Computed substitutions in a nanobody against a DUF2325 domain protein

The target was a DUF2325 domain-containing protein from Clostridia: MSVVIIGGLDRMNSHYKNICKKHGCKSKVFTQPPANFQNQIGNPDLIVVFTKTVAHKMLDVATLKAQRTGTAIKYCHSSSSGALDEVLSEHLAC

The binder was a nanobody, a single antibody domain, and this was the starting design: DVQLQASGGGSVQAGGSLRLSCVASQNISNIPNLGWYRQVPGSQRERVALIVGRITEYAGSVEGRFTISRDNAKNSIYLQMNNLKPEDSAVYYCRALPGREYWGQGTQVTVSS

Co-folded model of the target and the binder:
Amino acid sequence: MSVVIIGGLDRMNSHYKNICKKHGCKSKVFTQPPANFQNQIGNPDLIVVFTKTVAHKMLDVATLKAQRTGTAIKYCHSSSSGALDEVLSEHLAC
Amino acid sequence: DVQLQASGGGSVQAGGSLRLSCVASQNISNIPNLGWYRQVPGSQRERVALIVGRITEYAGSVEGRFTISRDNAKNSIYLQMNNLKPEDSAVYYCRALPGREYWGQGTQVTVSS
């Protein structure tokens, strides 16, 4: 399963990747907007958005992507390791 | 197209309250990103409050004082503004992102000392 994470803290990038790996997921993490984010977001199985910290333009791109393609999207206020762990656990249990 | 009609602005003393309303021309229950922005002349619009999914987010300067909400039955979003300060004076705009960006016409809020 592939997961794209947007928002969160720069210093947590490796922690987010490790949590995804623990759940058997491949991940891309965008804590800041890259050039060509529209293309780099790709077609993941899940988008996780850390809403408190996400740049507005990344939120808009992710929201439109999910809406147009039916990609699953989860919004999460907290960007902690525990919050991400809970989101992935809940999504995979379904 | 989504048409948005903002209302509820006005003049109020510092410490007062106002409730802004924004009525959409179509059902908002499926719109994933709704918000309120404000602009002082000469500055960029700044995000004040956001609803995305079940999450609400606020600018730090208004957190604890402003509450965004929606009423899907009335196709409306609201901004309850409490403990208003002179620096909250601005034109307030509602915004919807159902596939492309739509803005309301704005409603003026003026807070006097």

Both chains were numbered sequentially as shown, so the nanobody numbers follow no antibody scheme. The structures and the effects on binding alike came from computer models, and no experiment has tested them.

The site on the target was mostly helical: T51, K52, H56, L59, D60, T63, L64 and Q67. Beside it lay Y75 and C76 on a strand and H77 in a loop. It offered one clear negative charge, D60, one positive charge, K52, and a mix of polar and greasy surface.

In the starting model, the binder's CDR1 placed P32 against T63 and Q67, while N33 hydrogen-bonded to D60. From the framework, R47 hydrogen-bonded to H56. In CDR2, V52 and I55 packed near T51 and Y75, with I55 also reaching H77, and E57 hydrogen-bonded to T51, H77 and the backbone of K52. In CDR3, R95 formed a salt bridge with D60 and L97 packed on the same residue, while E101 placed a second negative charge near it. This design was the first template. Each variant was compared with the template of the moment, which changed only when a variant beat it.

1. The first variant carried L97→V in CDR3. L97 had packed against the target's D60. The variant came out level with the template in the prediction, so L97 stayed. V97 made only light contact with D60 and L64. Elsewhere, the binder's L50 gained packing on L59, while R47 lost its hydrogen bond to H56. These gains and losses may have roughly cancelled.

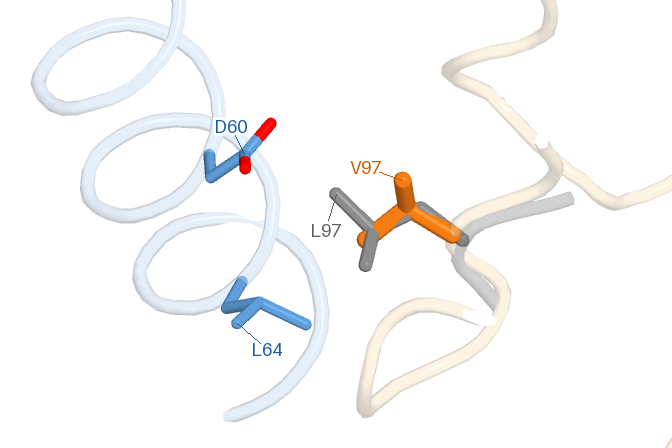
L97→V in close-up, with the old side chain in gray, the new one in orange and the target's D60 and L64 in blue. Only one of the repeated predictions is pictured each time, with dashes for its possible hydrogen bonds; the text follows the consensus of the predictions, so the two can differ.

2. Next came G53→F in CDR2, where the glycine had only grazed the target's Y75. The variant was expected to be a weaker binder, and the template was kept. The model gave no reliable placement for F53. A likely reason is size: a large aromatic ring replaced a residue with no side chain at all.

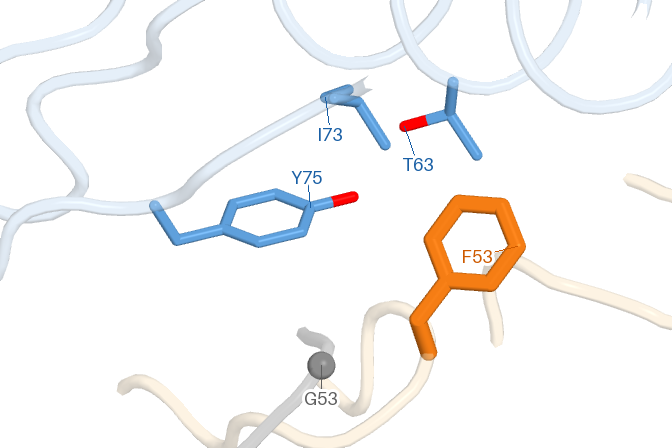
G53→F in close-up, with the target's T63, I73 and Y75.

3. The third variant carried I55→G, also in CDR2. I55 had packed on T51, Y75 and H77 of the target. Computed binding went down, and I55 stayed. No trustworthy pose emerged for the variant. Glycine has no side chain to fill that space, which probably cost the greasy contact.

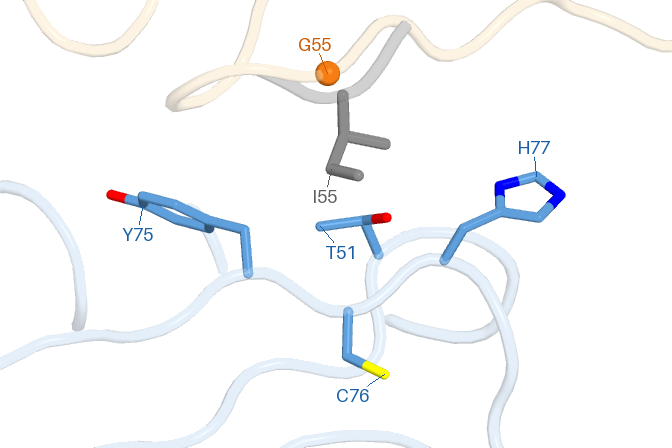
I55→G in close-up, with the target's T51, Y75, C76 and H77.

4. Position 97 returned with L97→I, again replacing the leucine that packed on D60. This variant came out behind in the prediction, so the template did not change. The modeled interface was too uncertain to read contacts from. Isoleucine is as large and as greasy as leucine and differs only in shape, so the contacts leave this result unexplained.

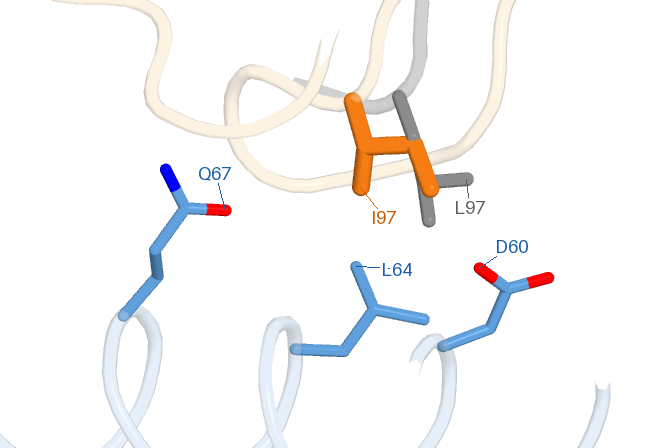
L97→I in close-up, with the target's D60, L64 and Q67.

5. Then came I55→P, at the CDR2 position that touched T51, Y75 and H77. The substitution was expected to reduce affinity, and isoleucine was retained. Once more the model could not place the variant with confidence. Proline is smaller than isoleucine and rigid, so it may have filled the space poorly.

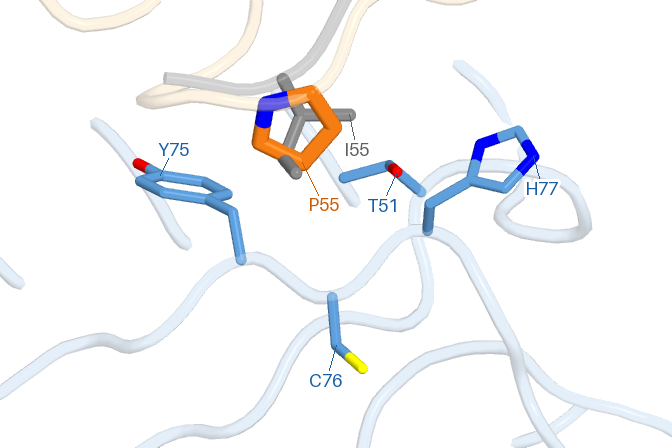
I55→P in close-up, with the target's T51, Y75, C76 and H77.

6. The sixth variant carried T56→G, one position along in CDR2. T56 had made only slight contact with the target's H77. Computed binding went down, and T56 was kept. The pose was not dependable, and so small a contact does not account for the drop.

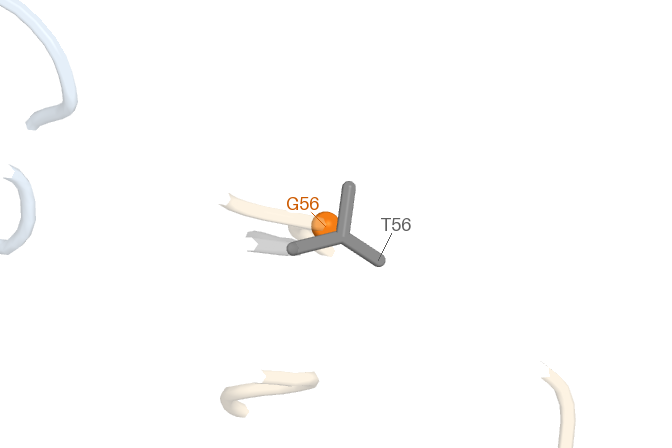
T56→G in close-up, with no target residue close enough to be drawn.

7. Another substitution at position 55 followed: I55→V. The isoleucine had packed on T51, Y75 and H77. This variant came out ahead in the prediction and became the new template, with V55 carried forward. V55 still packed on Y75 and H77 but no longer on T51, and R47 lost its hydrogen bond to H56. The contact list therefore does not show where the gain came from. Valine did remain greasy and branched, and the slightly smaller side chain may have fitted better.

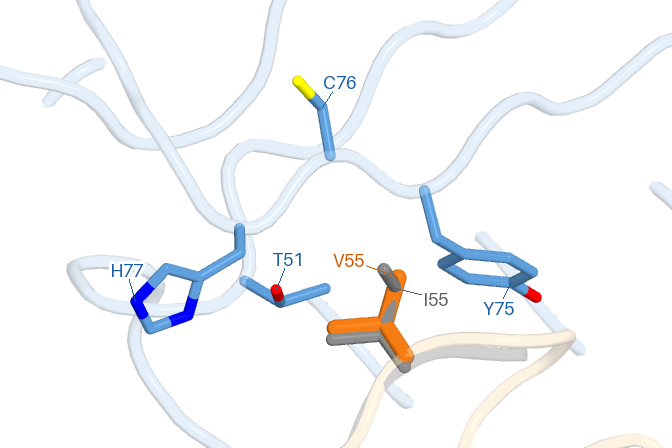
I55→V in close-up, with the target's T51, Y75, C76 and H77.

8. On the V55 template, the next variant carried R95→A in CDR3. R95 had formed the salt bridge with D60. The variant was expected to be a much weaker binder, and R95 stayed. No firm pose was found. Alanine carries no charge, so D60 probably lost its positive partner.

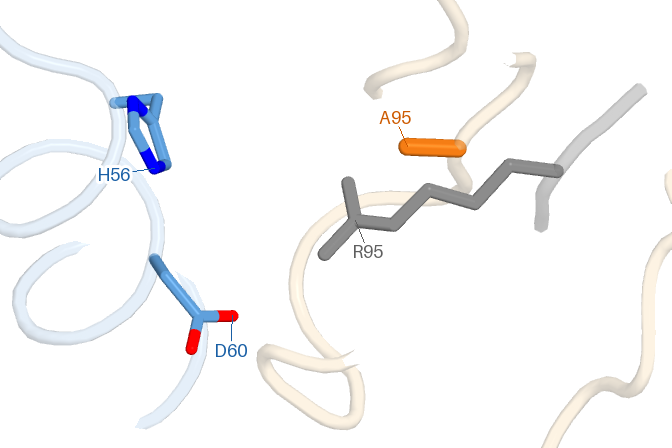
R95→A in close-up, with the target's H56 and D60.

9. Position 55 came up again with V55→A, replacing the valine that packed on Y75 and H77. Computed binding went down sharply, and the template kept V55. The model offered no confident arrangement. Alanine is greasy but small, and it probably left too little surface against those two residues.

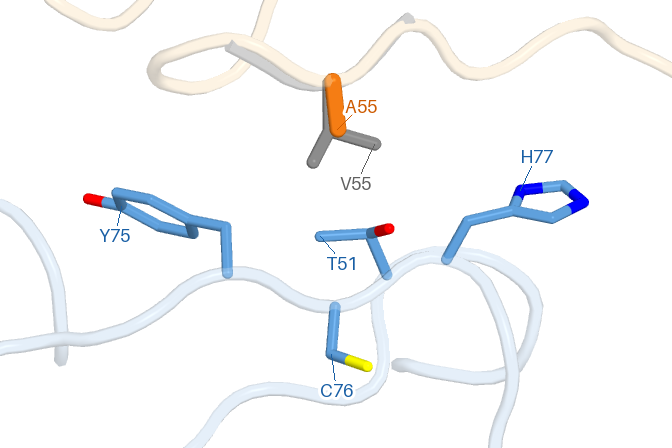
V55→A in close-up, with the variant laid onto the earlier design's pose and the target's T51, Y75, C76 and H77 drawn.

10. The tenth variant carried Y58→P at the far end of CDR2, where the tyrosine had lightly touched the target's K52. It was expected to be a weaker binder, so Y58 remained. The placement was again unreliable. The aromatic ring was lost, but with such a light contact the cause stays open.

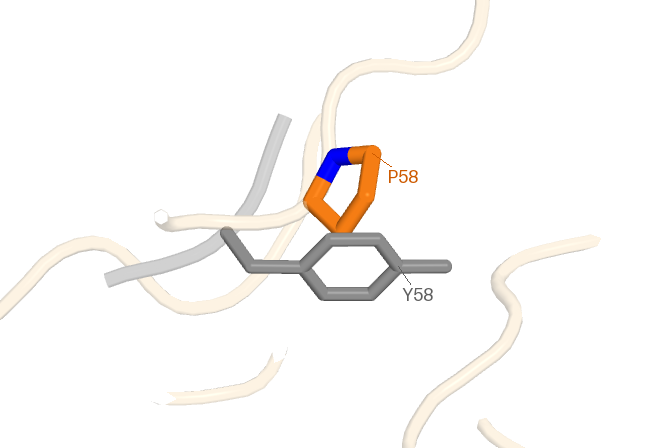
Y58→P in close-up, with no target residue close enough to be drawn.

11. In CDR1, the next substitution was N33→F. N33 had hydrogen-bonded to the target's D60. The variant came out far behind in the prediction, and the asparagine was kept. No settled pose was available. Phenylalanine cannot form a side-chain hydrogen bond, so the loss of that polar link to D60 is a plausible cause.

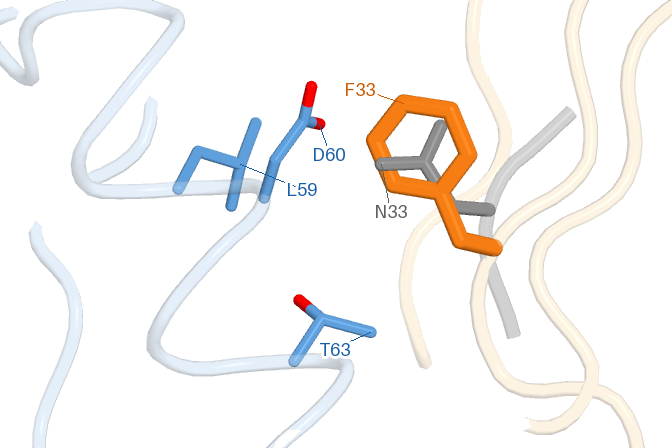
N33→F in close-up, with the target's L59, D60 and T63.

12. Then came L50→T in CDR2, where the leucine had just brushed the target's L59. The substitution was expected to reduce affinity by a wide margin, and L50 stayed in the template. The model could not settle on an interface. Threonine is smaller and more polar, which probably suited a greasy neighbor like L59 less well.

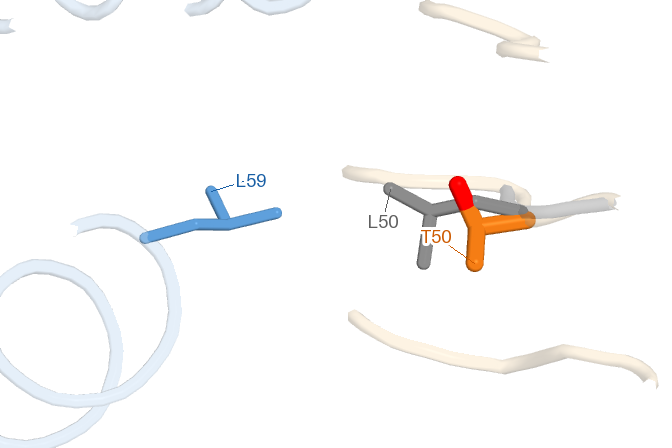
L50→T in close-up, with the variant laid onto the earlier design's pose and the target's L59 drawn.

13. Position 33 was changed again, this time N33→Y, replacing the asparagine that hydrogen-bonded to D60. Computed binding went down, and N33 was retained. The pose was not trustworthy, so it is unclear what Y33 would have touched. Tyrosine keeps a polar group but is much bulkier, and on this template that size may have been hard to place.

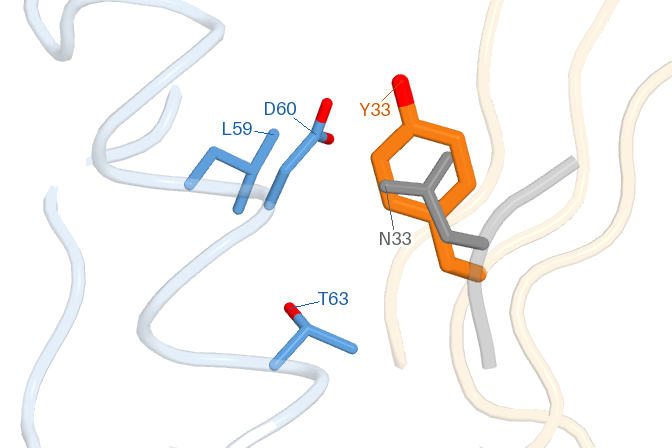
N33→Y in close-up, with the target's L59, D60 and T63.

14. The next variant carried P98→Y in CDR3. P98 had made only slight contact with the target's Q67. The variant was expected to be a much stronger binder, and Y98 entered the template beside V55. Y98 itself still made only slight contact with Q67. The new contacts arose elsewhere: R47 again hydrogen-bonded to H56, and the backbone of L97 hydrogen-bonded to Q67. The benefit may thus have been indirect, through the residues around Y98.

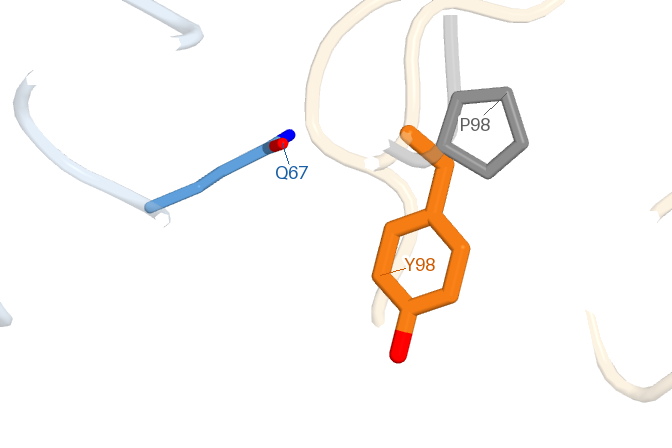
P98→Y in close-up, with the target's Q67.

15. N33→Y was then made a second time, now with Y98 in place. As before, N33 had hydrogen-bonded to D60. This time the variant came out ahead in the prediction, and Y33 was carried forward. Y33 packed on L59 in place of the hydrogen bond to D60. V52 no longer packed on T51, nor L97 on L64, and E101 no longer sat close to D60. Aromatic packing on a greasy leucine, with less repulsion between like charges, could explain the gain.

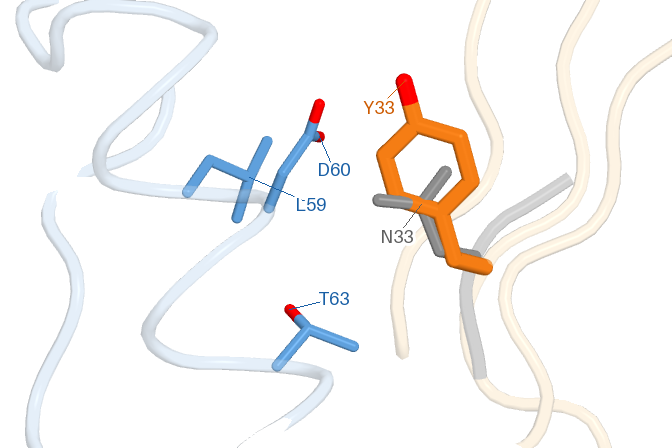
N33→Y in close-up on the later template, with the target's L59, D60 and T63.

16. The following variant carried E57→N in CDR2. E57 had hydrogen-bonded to T51, H77 and the backbone of K52, and it had packed on all three residues. Computed binding fell steeply, and E57 stayed. N57 kept a single hydrogen bond, to the backbone of T51. Y33 gained packing on T63 and L97 on L64, while P32 lost Q67. Asparagine is shorter and uncharged, so it probably could not replace the glutamate's network beside the positive K52.

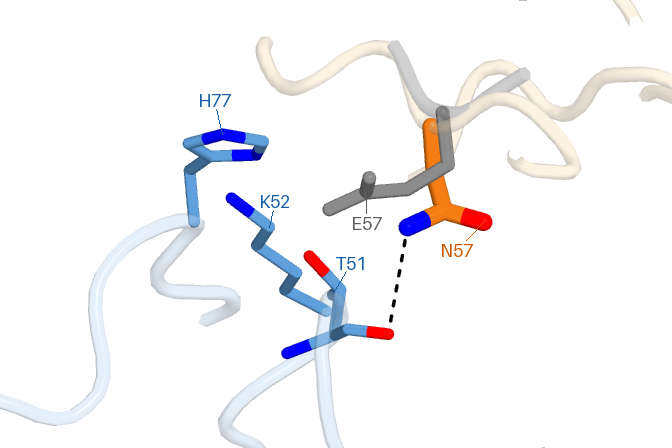
E57→N in close-up, with the target's T51, K52 and H77.

17. Position 95 returned with R95→P, replacing the arginine in the salt bridge with D60. The variant was expected to be a far weaker binder, and the template kept R95. No convincing pose resulted. Like alanine, proline has no charge to offer D60, which is the likely cause.

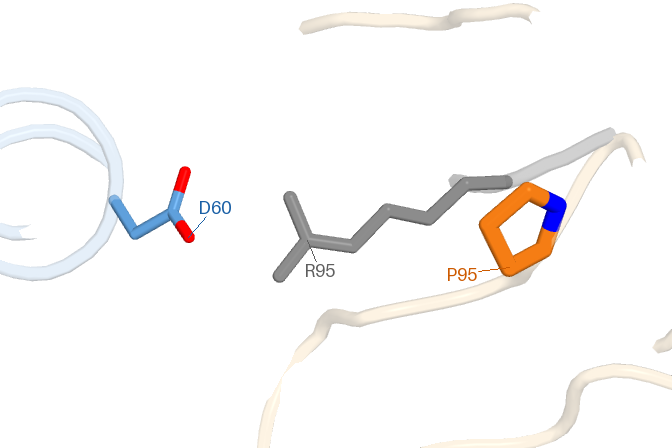
R95→P in close-up, with the variant laid onto the earlier design's pose and the target's D60 drawn.

18. Another variant changed the CDR2 glutamate, E57→H, at the residue bonded to T51, H77 and the backbone of K52. It came out far behind in the prediction, and E57 was retained. H57 still packed on K52 and H77, but it had no hydrogen bonds and no contact with T51. Packing alone was apparently not enough without the glutamate's negative charge and hydrogen bonds.

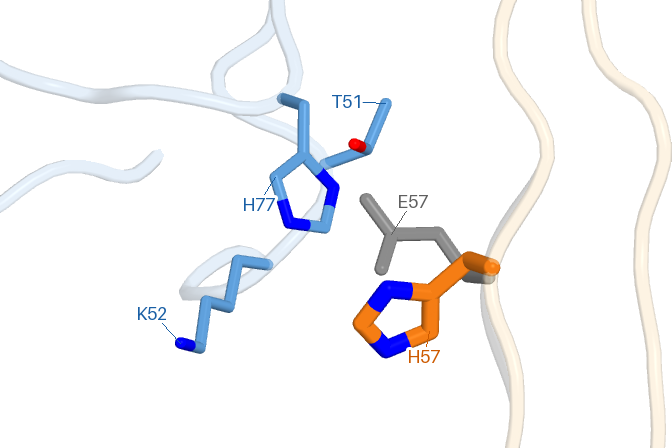
E57→H in close-up, with the target's T51, K52 and H77.

The best design overall was therefore the one with V55, Y98 and Y33, predicted to bind far more strongly than the starting design: DVQLQASGGGSVQAGGSLRLSCVASQNISNIPYLGWYRQVPGSQRERVALIVGRVTEYAGSVEGRFTISRDNAKNSIYLQMNNLKPEDSAVYYCRALYGREYWGQGTQVTVSS

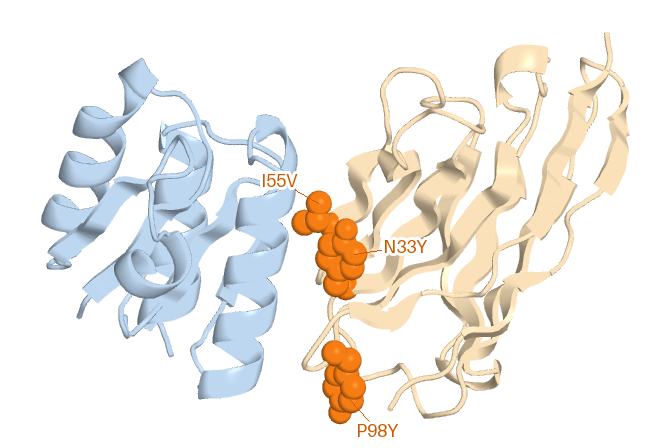
The whole final complex, with the target in pale blue, the binder in pale orange and the side chains that differ from the start as orange spheres.

What did this target want from a binder, as far as the predictions go? They favored a positive charge facing D60. R95 supplied it, and both uncharged replacements were far behind; lysine was never tried. They favored a glutamate at 57, bonded to T51, H77 and the backbone of K52, since neither asparagine nor histidine made up for it.

Against Y75 and H77, they favored a branched, greasy side chain at 55. Valine was ahead of isoleucine, while glycine, proline and alanine all fell behind. Leucine was the better choice over threonine at 50. At 97 leucine was also a sound choice, with valine level and isoleucine behind.

Tyrosine at 98 brought a large predicted gain, though its own contact was slight. Tyrosine at 33, packed on L59, was favored only once Y98 was present. Phenylalanine at 33 was tried only before that, so its prospects alongside Y98 are unknown.

The predictions advised against bulk at G53, against glycine at T56 and against proline at Y58, although the contacts explain the last two poorly. R47, P32 and V52 also touched the target but were never changed, so their importance remains open.